Designing a Minibinder for a Streptomyces Gamma-Glutamylcyclotransferase Family Protein

The target is a Streptomyces protein of the gamma-glutamylcyclotransferase family, or possibly one domain of it.

Target sequence: MIEHPVGEERPFFVYGTLRPGGYNHDRFLAGRIGTEADAVLHGAVLHDGPGYPYVVPAHGGRVVGTLLTPSSGDYSDLFGLLDRLELPVGYERVAMDVERVRDGARVSAWVFLASPDAPLGPVIESGDWFDRP

Its site includes loops around Pro50, Pro88 and Pro119, along with helical residues such as Arg27, Phe28, Arg84 and Leu85. A 71-residue minibinder meets this surface with its first and third helices.

Starting binder: HEEEESESDELARKHVDFVIKRISKYSGNSEKVEKLIKKIKKAKDENSGDDSVFELFQKLIYEFYDELLDQ

Here is the predicted structure of the unmutated complex.
Amino acid sequence: MIEHPVGEERPFFVYGTLRPGGYNHDRFLAGRIGTEADAVLHGAVLHDGPGYPYVVPAHGGRVVGTLLTPSSGDYSDLFGLLDRLELPVGYERVAMDVERVRDGARVSAWVFLASPDAPLGPVIESGDWFDRP
Amino acid sequence: HEEEESESDELARKHVDFVIKRISKYSGNSEKVEKLIKKIKKAKDENSGDDSVFELFQKLIYEFYDELLDQ
Repeated sequence: MIEHPVGEERPFFVYGTLRPGGYNHDRFLAGRIGTEADAVLHGAVLHDGPGYPYVVPAHGGRVVGTLLTPSSGDYSDLFGLLDRLELPVGYERVAMDVERVRDGARVSAWVFLASPDAPLGPVIESGDWFDRP
Repeated sequence: HEEEESESDELARKHVDFVIKRISKYSGNSEKVEKLIKKIKKAKDENSGDDSVFELFQKLIYEFYDELLDQ
């Protein structure tokens, strides 16, 4: 049994500053993204932070985000880049199913969740970093 | 204004401490990054106000990631 299948690529679900229109999108992702699709992560809630959000698992919650598929041939580089950017600052990468909005498809995606010890701000009730009070 | 602190500012300060702790463990940090960490700690000790600390934190994050991109 293959514990981690080689060659199985997953898009990345982003929900904060790396979303299209977010503060860090162009700086880190310019030229690396082939497609973008609106998506929703169920079973999680969005928390505020000091200019960037955290997401944690939570029954009944939902988080609004974007599925990013790497440009052709860029998957390995994007995977490594996102790990370098996210893991040191308190995120952990997990595979989760997200709902693609345009067709309702369930898509297995990489998601960067808050590490267990991250200080969480208040829940953002909309579940959408771009629609917060 | 230095005497007032919102709950949002208190949480943001906790996040600054949380992230600085993690960045400080990263073994490839440049002198420039280390100097920014020291400036943030000094601004906190001098009670320089949250805007000063958060501005320095944003510079730290930008520089830290810029150096990671160069690897």

All structures and binding effects here are computed, not measured. Every swap is in the binder, and each candidate is built from and compared with the best design so far, initially the starting binder.

Problem: Leu68, in the third helix, rests against the target's Arg84. Is predicted binding weaker or stronger with Leu68Phe?

Solution: Neither, and the swap is dropped. The ring also rests on Arg84, and the binder's Gln71 gains a hydrogen bond to that arginine, without evident benefit.

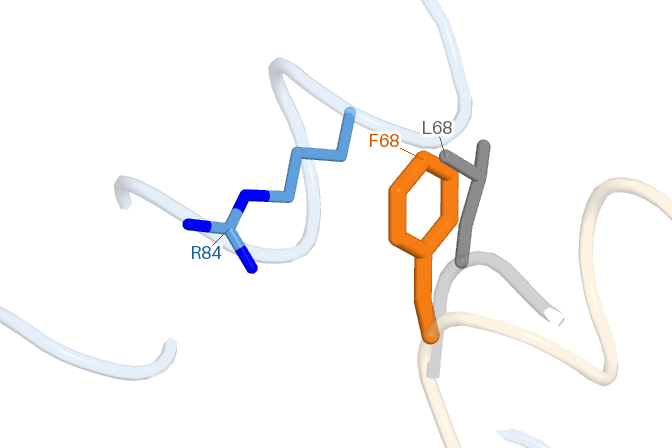
Leu68Phe beside the target's Arg84, with the old side chain gray, the new one orange and target residues blue. Here and below, any dashes link polar atoms that lie close in one sampled model; the text counts only contacts that most of the models share.

Problem: Tyr62, in the third helix, lies against the target's Arg27 and hydrogen-bonds to it through the binder's backbone. Does Tyr62Phe reduce predicted affinity?

Solution: No, it seems steady, and tyrosine stays. Phenylalanine keeps the packing without the hydrogen bond, so neither that bond nor the hydroxyl appears essential.

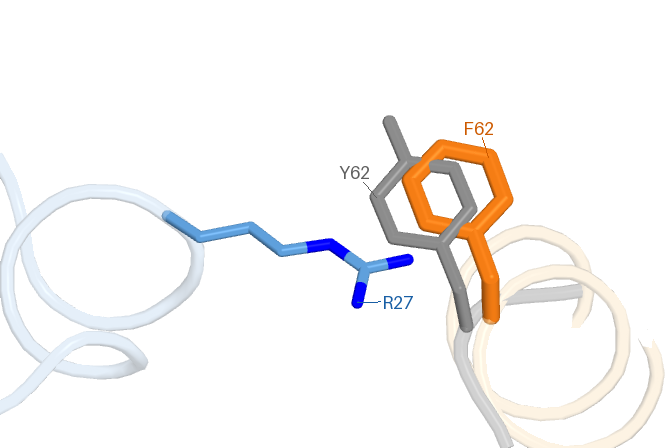
Tyr62Phe beside the target's Arg27.

Problem: Ala12, in the first helix, grazes the target's Pro50, while Asp70, in the third, makes no lasting contact. What is the expected outcome of Ala12Leu + Asp70Ala?

Solution: Probably improved binding, and both swaps carry forward. Neither new residue adds contact, but the binder's Phe54 and Phe57 now meet the target's Gly51 and Pro50, respectively. The benefit may be indirect, and neither swap can claim it alone.

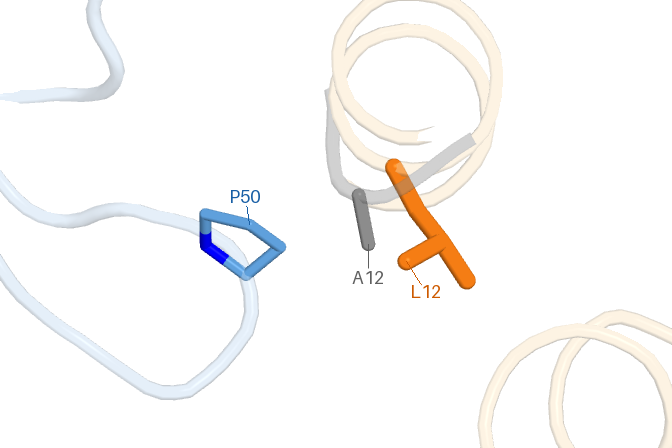
Ala12Leu near the target's Pro50.

Problem: Arg22, in the first helix, hydrogen-bonds to the target's backbone at Leu87 and Pro88, lies against Pro88 and Gly90, and forms a salt bridge with Asp117. Is Arg22Phe likely to make the binder stickier?

Solution: No, likely far less sticky, so arginine stays. The complex cannot be modelled with confidence. A phenyl ring offers neither charge nor hydrogen-bond donors, which probably explains the loss.

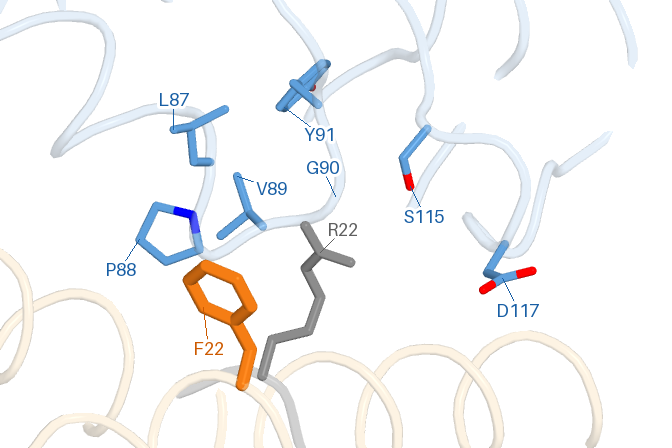
Arg22Phe among the target's Leu87, Pro88, Gly90 and Asp117.

Problem: Phe18, in the first helix, covers the target's Gly90, Asp117, Ala118 and Pro119. Is predicted binding weaker or stronger with Phe18His?

Solution: Weaker, with no reliable placement of the binder, and the swap is dropped. Glycine, alanine and proline plausibly suit a broad nonpolar ring better than a smaller, polar one.

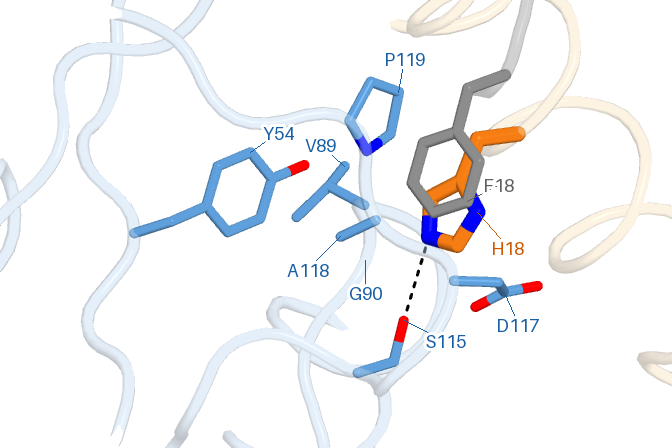
Phe18His near the target's Gly90, Asp117, Ala118 and Pro119.

Problem: His15, in the first helix, touches the target's Pro50, Tyr54 and Pro119 and hydrogen-bonds to the Pro119 backbone. Does His15Gln reduce predicted affinity?

Solution: No, it seems to increase greatly, and the swap carries forward. Glutamine keeps the hydrogen bond and both prolines, trading the target's Tyr54 for Gly49. The binder's Arg22 gains hydrogen bonds to Ser115 and the Tyr91 backbone, and its Leu68 reaches Leu85. A flexible amide may let the whole binder settle better.

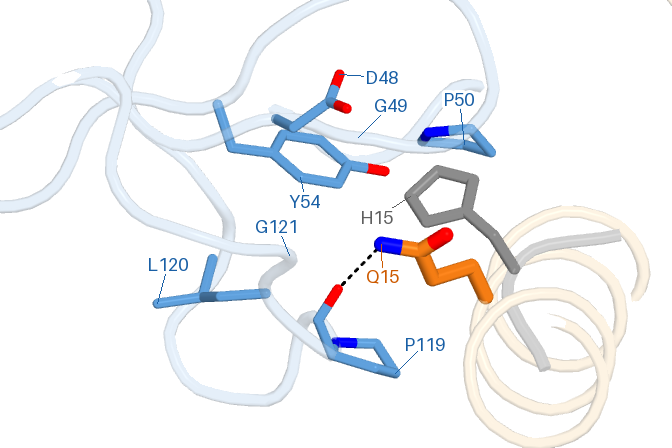
His15Gln among the target's Gly49, Pro50, Tyr54 and Pro119.

Problem: Ile61, in the third helix, only brushes the target's Val89. What is the expected outcome of Ile61Met?

Solution: Probably unchanged binding, so isoleucine stays. Methionine reaches the target's Tyr52 and Val89, but the binder's Arg22 loses its bond to Tyr91, perhaps cancelling the gain.

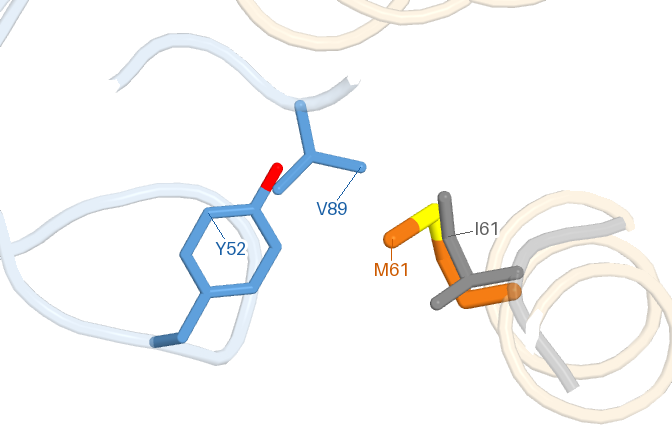
Ile61Met beside the target's Tyr52 and Val89.

Problem: Val19, in the first helix, touches the target's Val89, and Leu68 touches Arg84 and Leu85. Is Val19Met + Leu68Ile likely to make the binder stickier?

Solution: No, likely less sticky, and both are dropped. Methionine adds the target's Tyr52, and isoleucine keeps leucine's partners. However, the binder's Arg22 loses Pro88 and Tyr91, and its Phe54 loses Gly51. Either swap might be disturbing the fit.

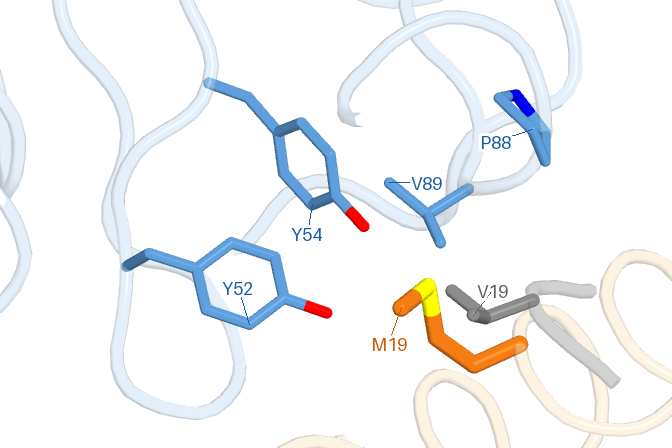
Val19Met beside the target's Tyr52 and Val89.

Problem: Gln15 spans the target's Gly49, Pro50 and Pro119, bonding to the last, while Tyr26, further along the first helix, rests on Pro88. Is predicted binding weaker or stronger with Gln15Asn + Tyr26His?

Solution: Much weaker, and neither is kept. Asparagine, one carbon shorter, loses Gly49 and the hydrogen bond, histidine leaves Pro88, and the binder's Arg22 loses its Tyr91 bond. Shorter reach at either position could be responsible.

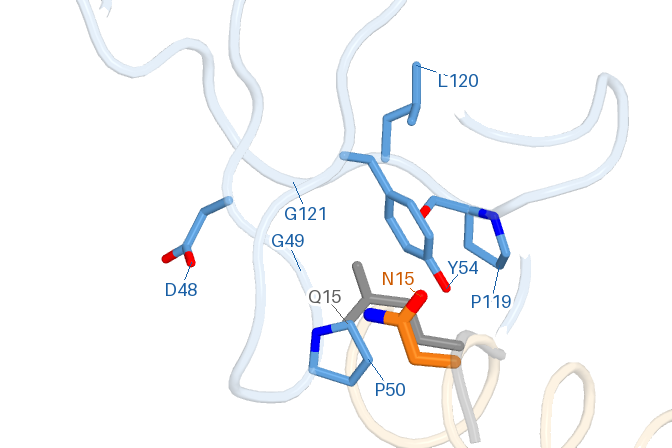
Gln15Asn near the target's Gly49, Pro50 and Pro119.

Problem: Arg22 now hydrogen-bonds to the target's Ser115 and the Leu87 and Tyr91 backbones, contacts Pro88 and Gly90, and pairs with Glu92. Does Arg22Ala reduce predicted affinity?

Solution: Yes, it seems to decrease, so arginine stays. Alanine touches only the target's Val89, which the binder's Ile23 and Phe64 also reach. That packing apparently cannot replace the polar network.

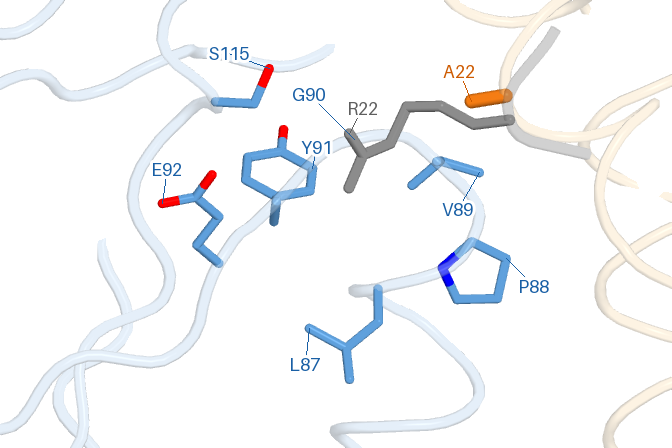
Arg22Ala near the target's Leu87, Val89, Tyr91, Glu92 and Ser115.

Problem: Lys14, in the first helix, lies on the target's Pro119, and Leu68 on Arg84 and Leu85. What is the expected outcome of Lys14Phe + Leu68Gln?

Solution: Probably greatly diminished binding, and both are dropped. No dependable complex emerges. The ring may crowd Pro119, or glutamine may be too polar for Leu85, but the effects cannot be separated.

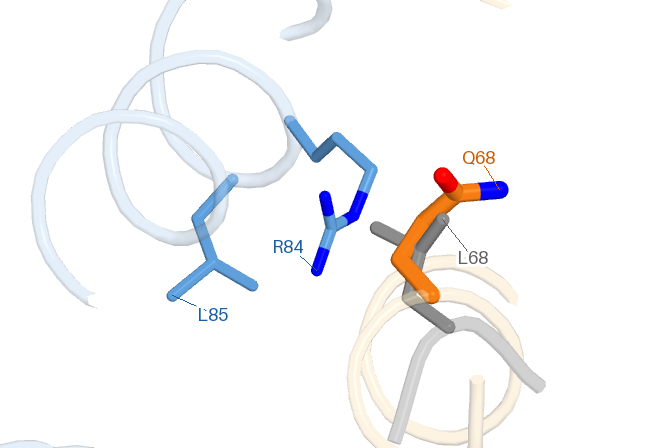
Leu68Gln, overlaid on the earlier design's pose, beside the target's Arg84 and Leu85.

Problem: Arg22 has polar partners in the target's Leu87, Tyr91, Glu92 and Ser115. Is Arg22Ile likely to make the binder stickier?

Solution: No, likely less sticky, and the swap is dropped. Isoleucine retains only the packing against Pro88, suggesting that nonpolar bulk is no substitute for arginine's charged tip.

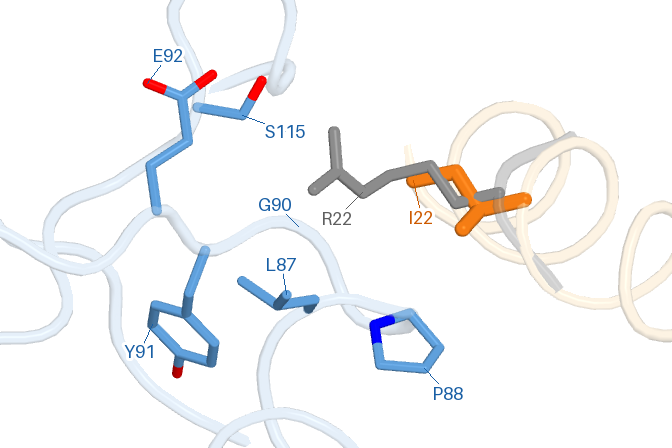
Arg22Ile near the target's Pro88, Tyr91, Glu92 and Ser115.

Problem: Phe57, in the third helix, rests on the target's Pro50, and Leu68 on Arg84 and Leu85. Is predicted binding weaker or stronger with Phe57Tyr + Leu68Asp?

Solution: Much weaker, and neither is kept. Tyrosine hydrogen-bonds to the target's Tyr52, and aspartate forms a salt bridge with Arg84. Yet they give up Pro50 and Leu85, and the binder's Phe54 leaves Pro50 and Gly51. The lost packing probably outweighs the new bonds.

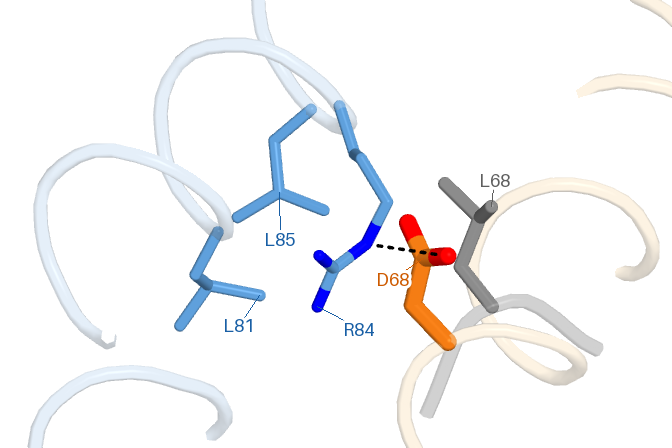
Leu68Asp near the target's Leu81, Arg84 and Leu85.

Problem: Gln15 hydrogen-bonds to the target's Pro119 backbone, and Leu68 contacts Arg84 and Leu85. Does Gln15Leu + Leu68Glu reduce predicted affinity?

Solution: Yes, it seems to fall sharply, and both are dropped. Leucine keeps Pro50 and Pro119 but loses Gly49 and the hydrogen bond. Glutamate pairs with Arg84 and still touches Leu85, while the binder's Tyr65 loses its bond to the Leu85 backbone. The missing amide, the added charge or both may be costly.

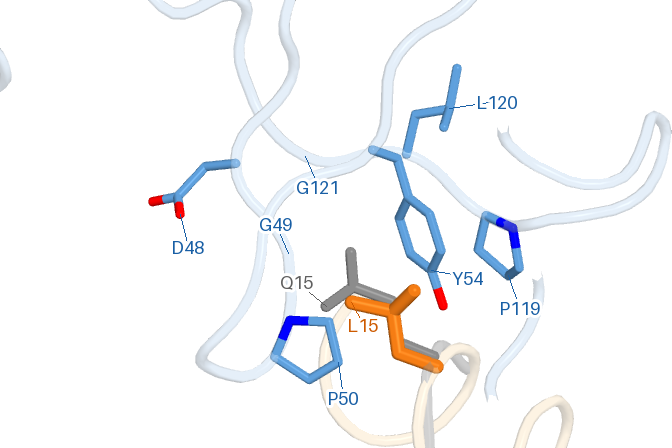
Gln15Leu near the target's Gly49, Pro50 and Pro119.

Problem: Arg22 holds its polar network, while its neighbor Ile23 just grazes the target's Pro88. What is the expected outcome of Arg22Phe + Ile23Met?

Solution: Probably greatly diminished binding, with no trustworthy pose, and neither is kept. Arg22Phe alone behaved similarly in an earlier design, making it the likelier cause.

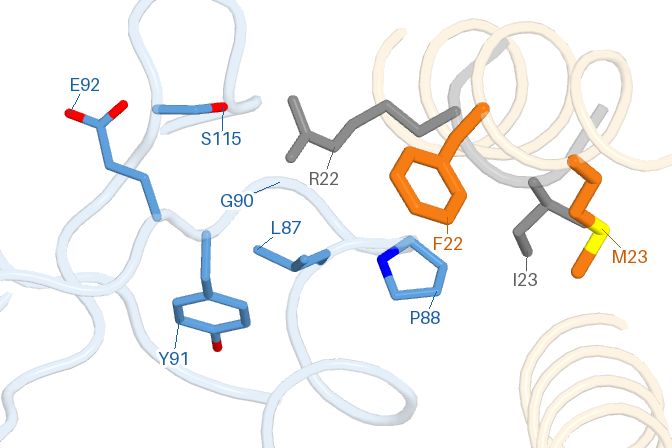
Arg22Phe + Ile23Met near the target's Leu87, Pro88, Tyr91 and Glu92.

Problem: Lys14 lies against the target's Pro119. Is Lys14Glu likely to make the binder stickier?

Solution: No, likely unchanged, so lysine stays. Glutamate keeps the contact, and the binder's Phe57 picks up Tyr52. The side chain's carbon stem may matter more here than the sign of its charge.

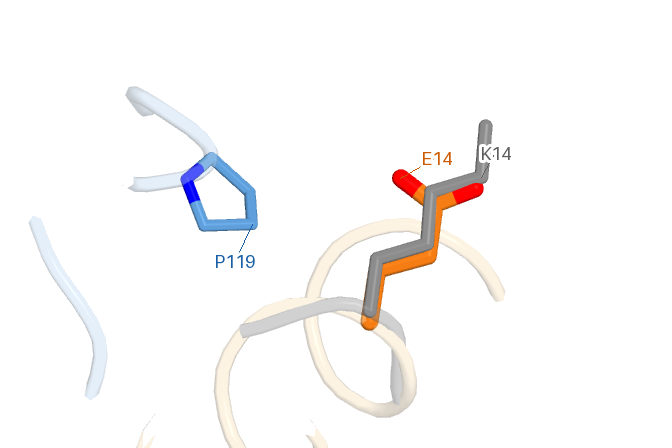
Lys14Glu beside the target's Pro119.

Problem: Arg22 grips the loop around the target's Pro88. In the third helix, Phe54 covers the target's Pro50 and Gly51, and Phe57 touches Pro50. Is predicted binding weaker or stronger with Arg22Met + Phe54Met + Phe57Met?

Solution: Weaker, and all are dropped. Met22 keeps only Pro88, the other methionines touch only Pro50, and the binder's Val19 shifts from Val89 to Pro50. Losing arginine could suffice, though the rings may also matter.

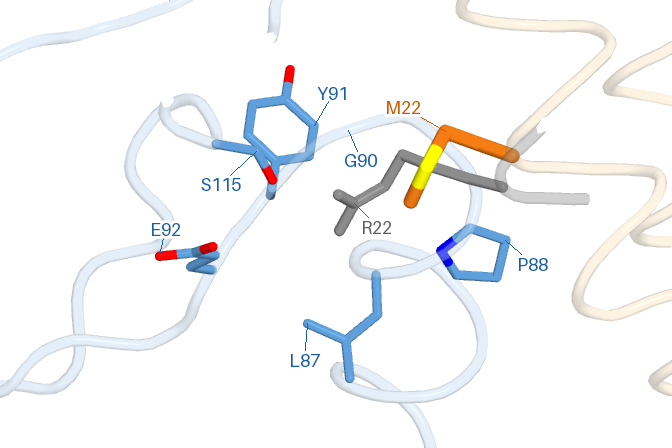
Arg22Met near the target's Pro88, Tyr91, Glu92 and Ser115.

Problem: The binder's Phe54 covers the target's Pro50 and Gly51. Does Phe54Val reduce predicted affinity?

Solution: Yes, it seems to decrease, so phenylalanine stays. Valine makes no lasting contact and is probably too short to reach the loop.

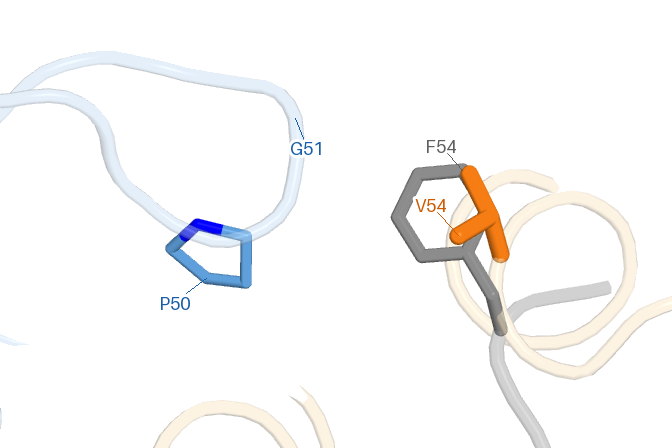
Phe54Val near the target's Pro50 and Gly51.

Problem: The binder's loop residues Asn29 and Gly49 have no stable target contacts. Tyr65, in the third helix, touches the target's Phe28, Leu85 and Val89 and hydrogen-bonds to the Leu85 backbone. What is the expected outcome of Asn29Asp + Gly49Ser + Tyr65Glu?

Solution: Probably improved binding, and all carry forward. Glutamate keeps Phe28 and trades the other partners for a hydrogen bond to Asn24 and a salt bridge with Arg27. The binder's Tyr62 gains Tyr23, and its Phe64 gains Val89. The new polar pairing is a plausible cause, but the loop swaps, though still out of contact, may contribute.

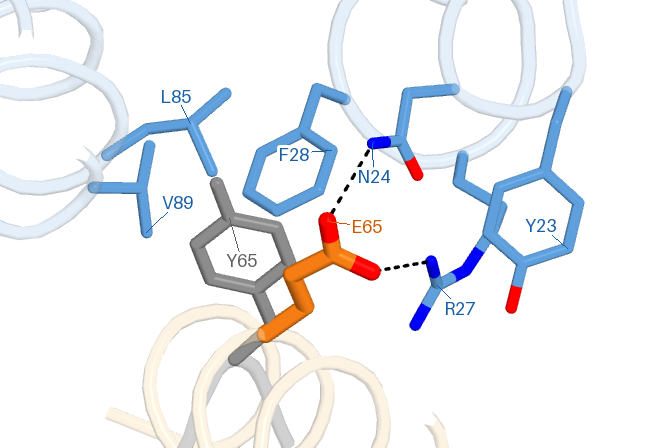
Tyr65Glu among the target's Asn24, Arg27, Phe28 and Leu85.

This candidate is the best overall, carrying Ala12Leu + His15Gln + Asn29Asp + Gly49Ser + Tyr65Glu + Asp70Ala. It is predicted to bind far better than the starting binder, with a confidently modelled interface.

Final binder: HEEEESESDELLRKQVDFVIKRISKYSGDSEKVEKLIKKIKKAKDENSSDDSVFELFQKLIYEFEDELLAQ

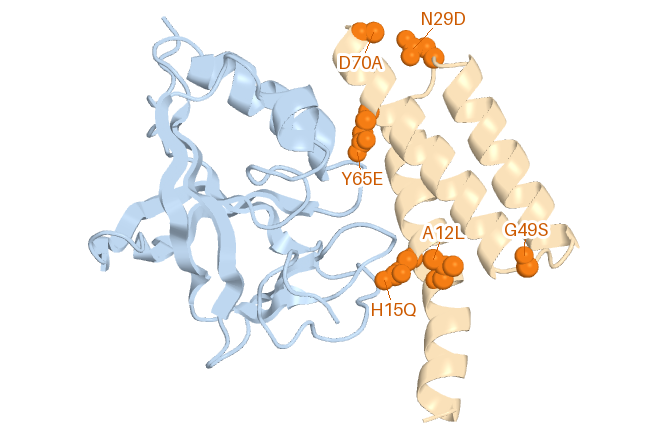
The final complex, with the target pale blue, the binder pale orange and side chains that differ from the start as orange spheres.

What does this target want from a binder? On the first helix, the predictions favor glutamine at 15 to reach the target's Pro119 backbone, phenylalanine at 18 to cover Gly90 and Pro119, and arginine at 22 to bond with the backbone around Pro88. On the third helix, they favor phenylalanine at 54 against Pro50 and Gly51. With less certainty, because the swaps came in groups, they favor phenylalanine at 57, glutamate at 65 facing Asn24 and Arg27, and leucine or phenylalanine at 68 by Arg84.

The predictions argue against nonpolar residues at 22, histidine at 18 and valine at 54. They also caution against asparagine or leucine at 15 and polar residues at 68, although these appear only alongside other swaps. A new salt bridge or extra contact is not enough in itself, especially when existing packing or backbone hydrogen bonds are lost.